The target is a transposase from Selenomonas.

Target sequence: MLNFAWNQERALEVRAEEARADGRQEGRQEGRQEGLTASIRNVMHSMNFSVEKAMDVLQIPADERAKYAALVGQHV

Starting nanobody, numbered sequentially along its chain: EVQLVESGGGVVQPGGSLRLSCVASRIISSDSAMAWYRQTPGNQRDWLATILSSGAAAYADSVKGRFTVSRDNAKNTVYLQMNSLRPEDTALYYCRDINNDYWGQGTLVTVSS

Folding the sequences together gives this model.
Amino acid sequence: MLNFAWNQERALEVRAEEARADGRQEGRQEGRQEGLTASIRNVMHSMNFSVEKAMDVLQIPADERAKYAALVGQHV
Amino acid sequence: EVQLVESGGGVVQPGGSLRLSCVASRIISSDSAMAWYRQTPGNQRDWLATILSSGAAAYADSVKGRFTVSRDNAKNTVYLQMNSLRPEDTALYYCRDINNDYWGQGTLVTVSS
């Protein structure tokens, strides 16, 4: 007979690890957003650039620029 | 100095619509990002939407699908179309020039329950 209780416990352990891995990935993505937002602000301040020019110089992808402009503005 | 003047606020029933306008006293630079915020008494201003010079926009989750920001650069004007209004949308609404940190005086929206 297969160890049903052992197999169930193993399956729960796998689901728990998947949930932990998902949380770590979300944290890394949020950290990248915070880092790029800070870089945009630094370029704006140090170069006296507009938010759009700063994003252009930093090569922020066009489809993300509205998001980053919003994030830059939220720290007023 | 740039002055921003919001208008179009008023009293509306839940489910109703309003369109807000924000007129700048000077030409908004072709690379200016503009935004809408709102504020209730005793709270900080909440971000709602941002629009780039290209017309590309981003929205807060609380208003996504209901509010639409747009701009007419020839008229130095930014708009906020507000649909499906709810009592919790009652607030003082501000526009802002992110590049120069200029704000308007606000326009009051009241959604009566």

All structures and binding effects here were computed rather than measured, so they may be mistaken.

## Candidate 1

With the binder replacements A58→S in CDR2 and I98→T in CDR3, predicted affinity rose. Serine rested against target A66, as alanine had. Isoleucine had packed against target G73, whereas the smaller threonine only brushed target V51, A69 and G73. Both replacements added a hydroxyl, but no new hydrogen bond appeared, and the contacts did not explain the gain. This candidate became the current lead.

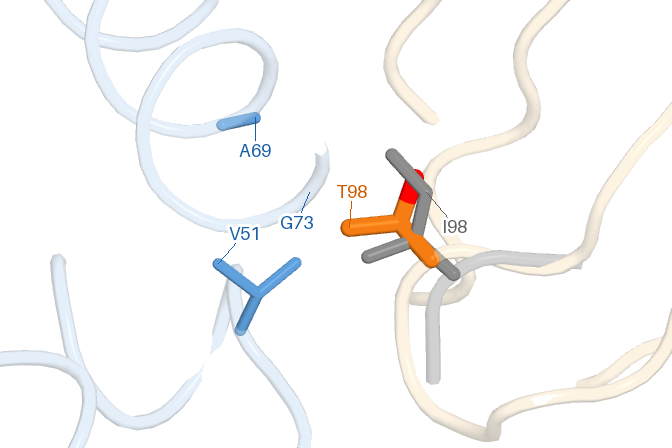
Binder I98→T beside target V51, A69 and G73, with the old side chain gray, the new one orange and target residues blue. The close-ups each come from a single predicted structure, whose polar contacts are dashed; only those that persist from model to model count as bonds in the text.

## Candidate 2

L52→W, S58→E and N99→Y sent predicted affinity down sharply. In the current lead, binder L52 lay against target E52, R65 and A66, binder S58 against target A66, and binder N99 hydrogen-bonded to the backbone of target V51. The candidate could not be placed reliably, so its contacts were unknown. The aromatic rings may have needed more room than the site offered.

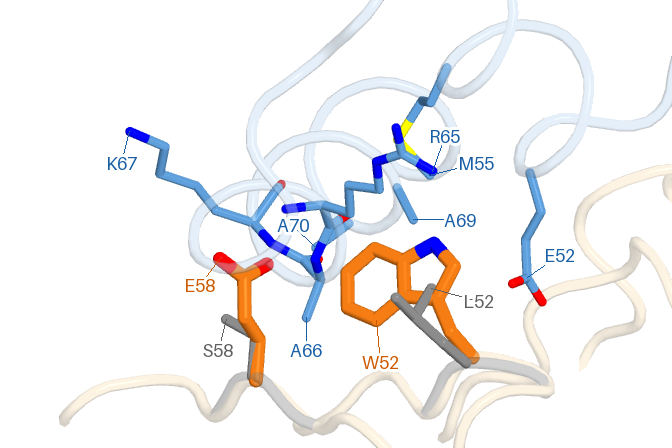
Binder L52→W and S58→E, overlaid on the earlier pose near target E52, R65 and A66.

## Candidate 3

Under S53→R and N99→I, predicted affinity fell steeply, and no dependable binding arrangement emerged. Binder S53 had hydrogen-bonded to target E52 through both backbone and side chain. Arginine can pair with glutamate, but was perhaps too long for this close approach. Isoleucine, meanwhile, had no polar side-chain group to offer the backbone of target V51.

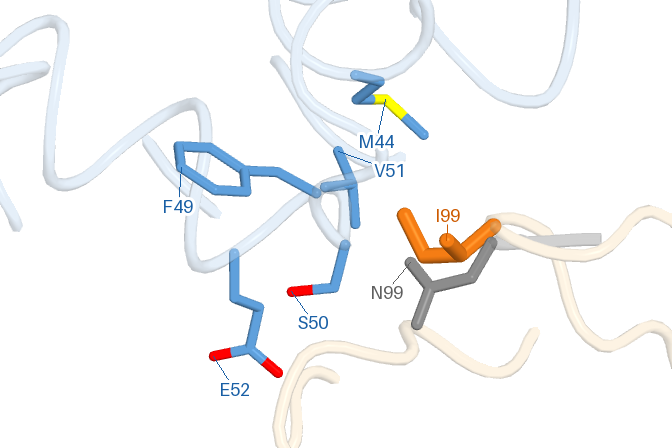
Binder N99→I, superimposed on the earlier pose beside target S50, V51 and E52.

## Candidate 4

Pairing D31→E in CDR1 with N99→L produced a large fall in predicted affinity. Binder D31 had hydrogen-bonded to target S50, but the longer glutamate merely grazed target S50 and E52. Leucine preserved asparagine's packing against target S50 while losing the bond to the V51 backbone. Either missing polar contact could have mattered, and neither replacement was kept.

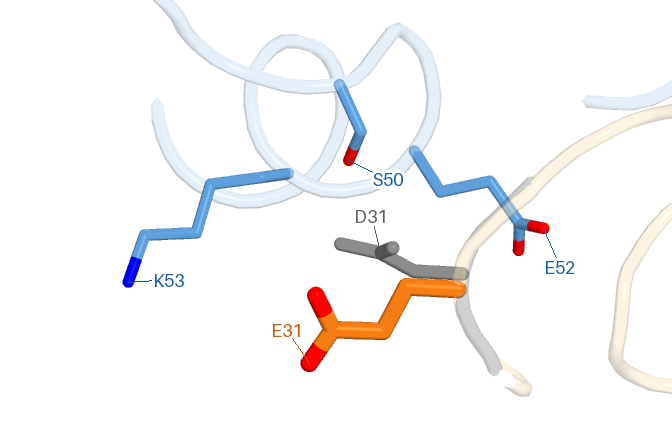
Binder D31→E with target S50, E52 and K53.

## Candidate 5

This candidate combined T50→F, L52→W and S58→A, and its predicted affinity fell far below the current lead's. Binder T50 had sat against target A69 and A70, with binder L52 and S58 meeting target A66. No trustworthy placement was found. Alanines let a partner come very close to a helix, so large rings facing them plausibly held the proteins apart.

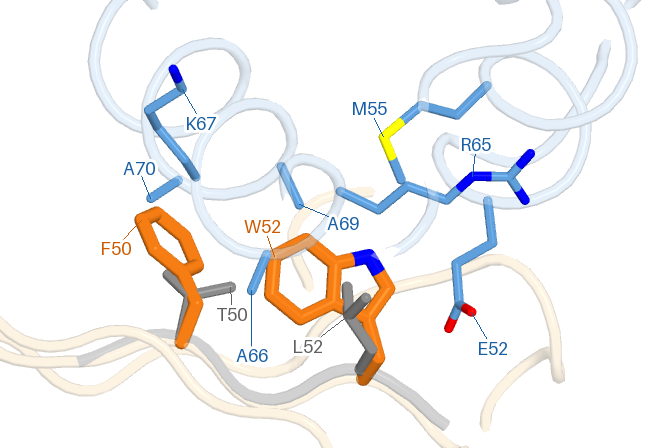
Binder L52→W and T50→F, laid onto the earlier pose near target E52, A66, A69 and A70.

## Candidate 6

D31→E, R96→H and N99→S were made together, and predicted affinity rose. Binder S99 retained both the packing against target S50 and the hydrogen bond to the V51 backbone. Binder E31 again gave up the bond to target S50, while histidine only skimmed target G73, where arginine had packed and bonded to the backbone.

These contacts did not account for the rise. Still, since E31 also appeared in candidate 4, leucine at binder position 99 became the likelier cause of that earlier fall. All three replacements joined S58 and T98 in the current lead.

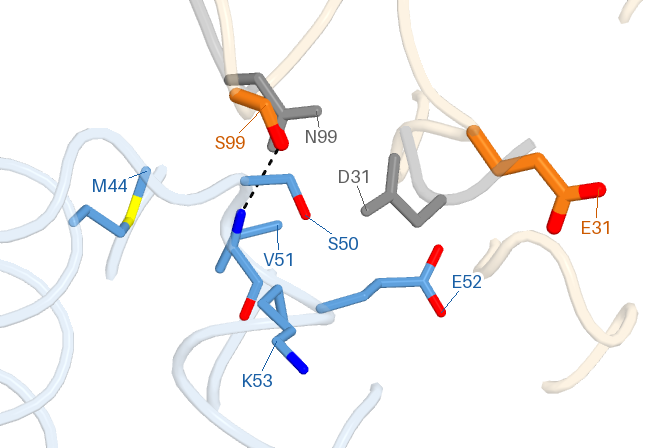
Binder N99→S and D31→E alongside target S50, V51 and E52.

## Candidate 7

After A33→H and S99→R, predicted affinity fell greatly, leaving the binding geometry uncertain. Binder A33 had made faint contact with target V51, E52 and A69, but a faint contact need not mean there is room for a ring. Arginine's polar end probably reached too far to reproduce serine's bond to the target V51 backbone.

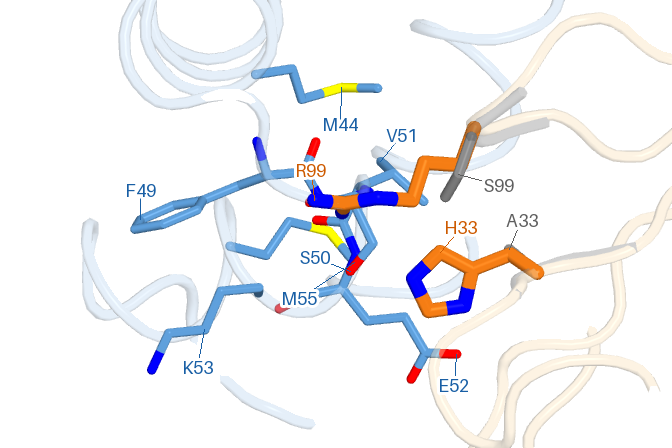
Binder A33→H and S99→R, overlaid on the earlier pose by target S50, V51, E52 and M55.

## Candidate 8

S32→R with S99→R brought a steep fall in predicted affinity. Binder S32 had only grazed target E52, and without a reliable model of the new complex there was no evidence for a salt bridge. The replacement shared with candidate 7 cast suspicion on binder R99, although it was never tested alone.

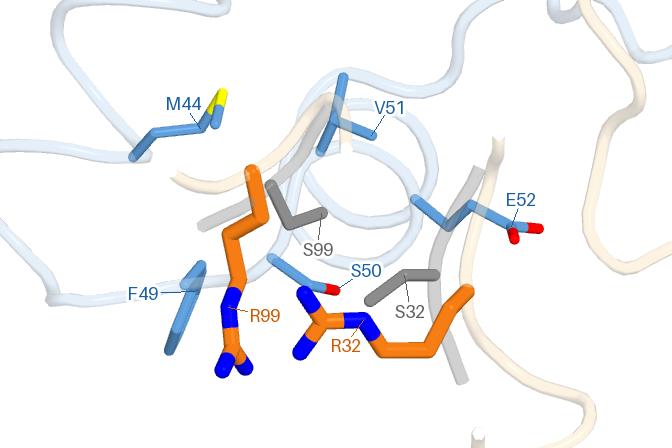
Binder S99→R and S32→R, set onto the earlier pose near target S50, V51 and E52.

## Candidate 9

The replacements were T50→S, A56→W and S58→R, and predicted affinity fell heavily. The old side chains had faced the target helix at A66, A69 and A70, with binder A56 making only slight contact. The new ones could not be located with confidence. Losing threonine's methyl group may have loosened the packing, while tryptophan and arginine may have crowded target A66.

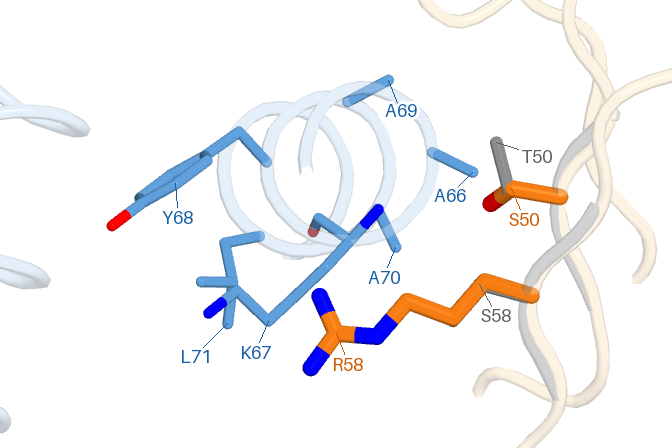
Binder S58→R and T50→S, superimposed on the earlier pose along target A66, K67, A69 and A70.

## Candidate 10

With A33→S, S53→D and A57→N, predicted affinity fell a long way, and the complex was poorly defined. Aspartate put a negative charge where binder S53 had bonded to target E52, making repulsion a reasonable suspect. The replaced alanines had lightly touched the target, binder A33 near V51 and binder A57 at A66, so their polar substitutes might also have contributed.

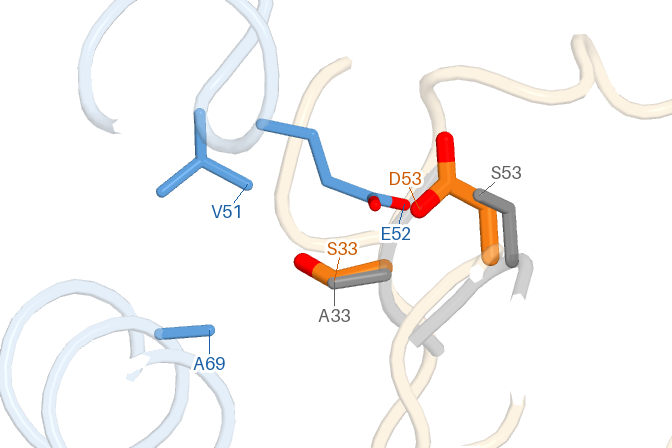
Binder A33→S and S53→D, laid onto the earlier pose with target V51, E52 and A69.

## Candidate 11

A33→V, T50→P and L52→Q lowered predicted affinity drastically. No convincing pose remained to show new contacts. Proline removes a backbone hydrogen-bond donor and may have distorted the binder strand facing target A69 and A70. Glutamine put a polar amide in place of leucine's hydrocarbon against target E52, R65 and A66, and valine added branching near target V51.

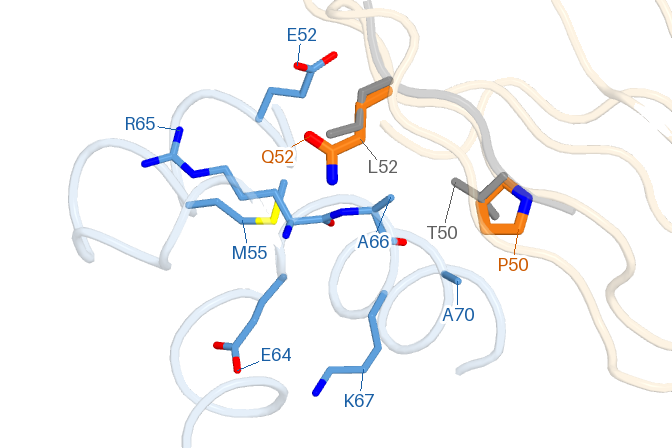
Binder L52→Q and T50→P, overlaid on the earlier pose beside target E52, R65, A66 and A70.

## Candidate 12

When A33→N accompanied A57→V, predicted affinity fell sharply and the binder's placement became uncertain. Both alanines had been only marginal contacts, so lost packing explained little. Every candidate that enlarged binder A33 had fared badly, suggesting limited space near target V51, E52 and A69, though other replacements always came with it.

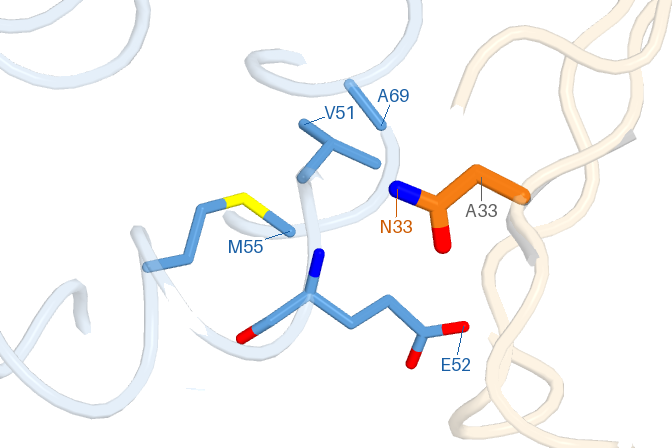
Binder A33→N, set onto the earlier pose among target V51, E52, M55 and A69.

## Candidate 13

T50→D, L52→A and A56→L gave a large fall in predicted affinity, with no well-defined complex. Aspartate may have been costly to bury against target A69 and A70, which offer no compensating charge. Alanine probably could not span the surface that binder L52 had covered, and leucine at binder position 56, near target A66, did not rescue the combination.

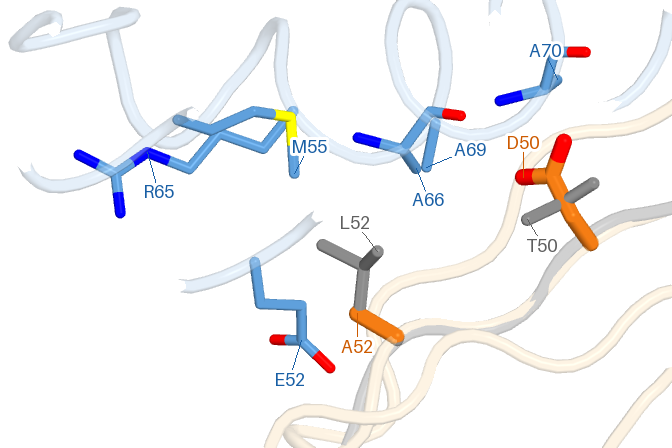
Binder T50→D and L52→A, superimposed on the earlier pose near target E52, R65, A69 and A70.

## Candidate 14

For S54→D, S58→A and S99→N, predicted affinity fell steeply, and the new contacts could not be established. Binder A58 and N99 had both contacted the target in the starting design, while binder S54 had no consistent partner, so the old contacts gave no clear explanation. The added negative charge may have been unfavorable, or the restored residues may have suited their altered surroundings less well.

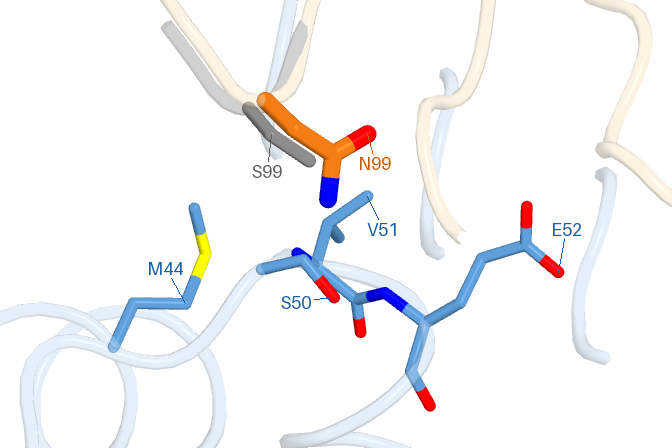
Binder S99→N, laid onto the earlier pose by target M44, S50, V51 and E52.

## Candidate 15

Combining E31→N with L52→Q made predicted affinity fall greatly and left no credible pose. Binder E31 had only brushed target S50 and E52, whereas binder L52 had packed against target E52, R65 and A66. Losing leucine seemed the likelier cause, since candidates with tryptophan or alanine there had also fallen.

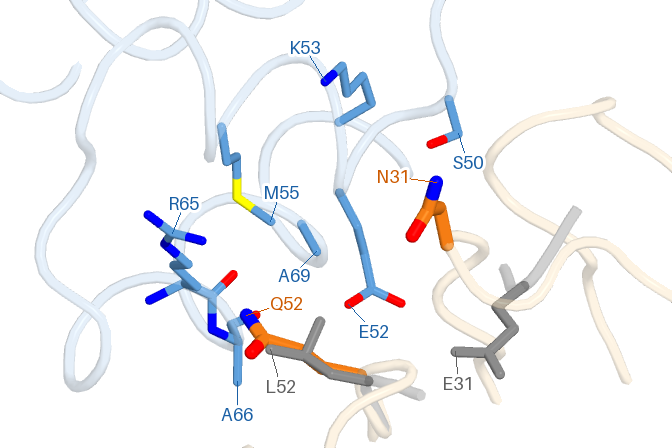
Binder L52→Q and E31→N, overlaid on the earlier pose with target S50, E52, R65 and A66.

## Candidate 16

S58→A, T98→F and S99→L took predicted affinity far below that of the current lead. In that lead, binder S58 met target A66, binder T98 nestled against target V51, and binder S99 bonded to the V51 backbone. The candidate's own arrangement was unresolved. Phenylalanine may have been too bulky, and leucine's side chain could not supply the hydrogen bond.

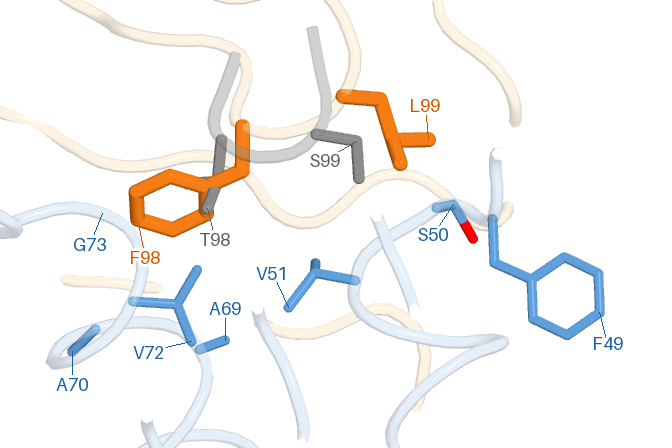
Binder T98→F and S99→L, set onto the earlier pose near target S50, V51, A69 and G73.

## What the predictions favored

Candidate 6 was the best design overall, carrying D31→E, A58→S, R96→H, I98→T and N99→S. Its predicted affinity was far above the starting design's, and its interface was modelled with moderate confidence.

Final sequence: EVQLVESGGGVVQPGGSLRLSCVASRIISSESAMAWYRQTPGNQRDWLATILSSGAASYADSVKGRFTVSRDNAKNTVYLQMNSLRPEDTALYYCHDTSNDYWGQGTLVTVSS

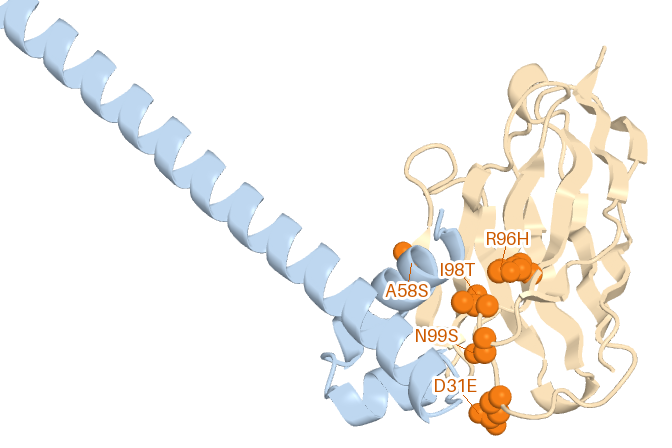
The whole final complex, with the target pale blue, the binder pale orange and side chains that differ from the start as orange spheres.

Along the target's alanine-rich helix, the predictions favored compact binder side chains: T50 against target A69 and A70, and S58 against target A66. The medium-sized, hydrophobic binder L52 covered target E52, R65 and A66. The binder's framework supplied the aromatics, with W47 lying on target A70 and Q74, and Y37 touching target Q74 and bonding to the G73 backbone.

Around target S50 to E52, small polar residues were preferred. Binder S53 bonded to target E52, binder T98 packed against target V51, and binder S99 bonded to that residue's backbone.

Because replacements always came in groups, the preferences at single positions remained inferences. Within that limit, the predictions favored keeping binder A33 small and L52 intact. They argued against bulky additions in CDR2, charges at binder positions 50, 53 and 58, and hydrophobic or long side chains at binder position 99.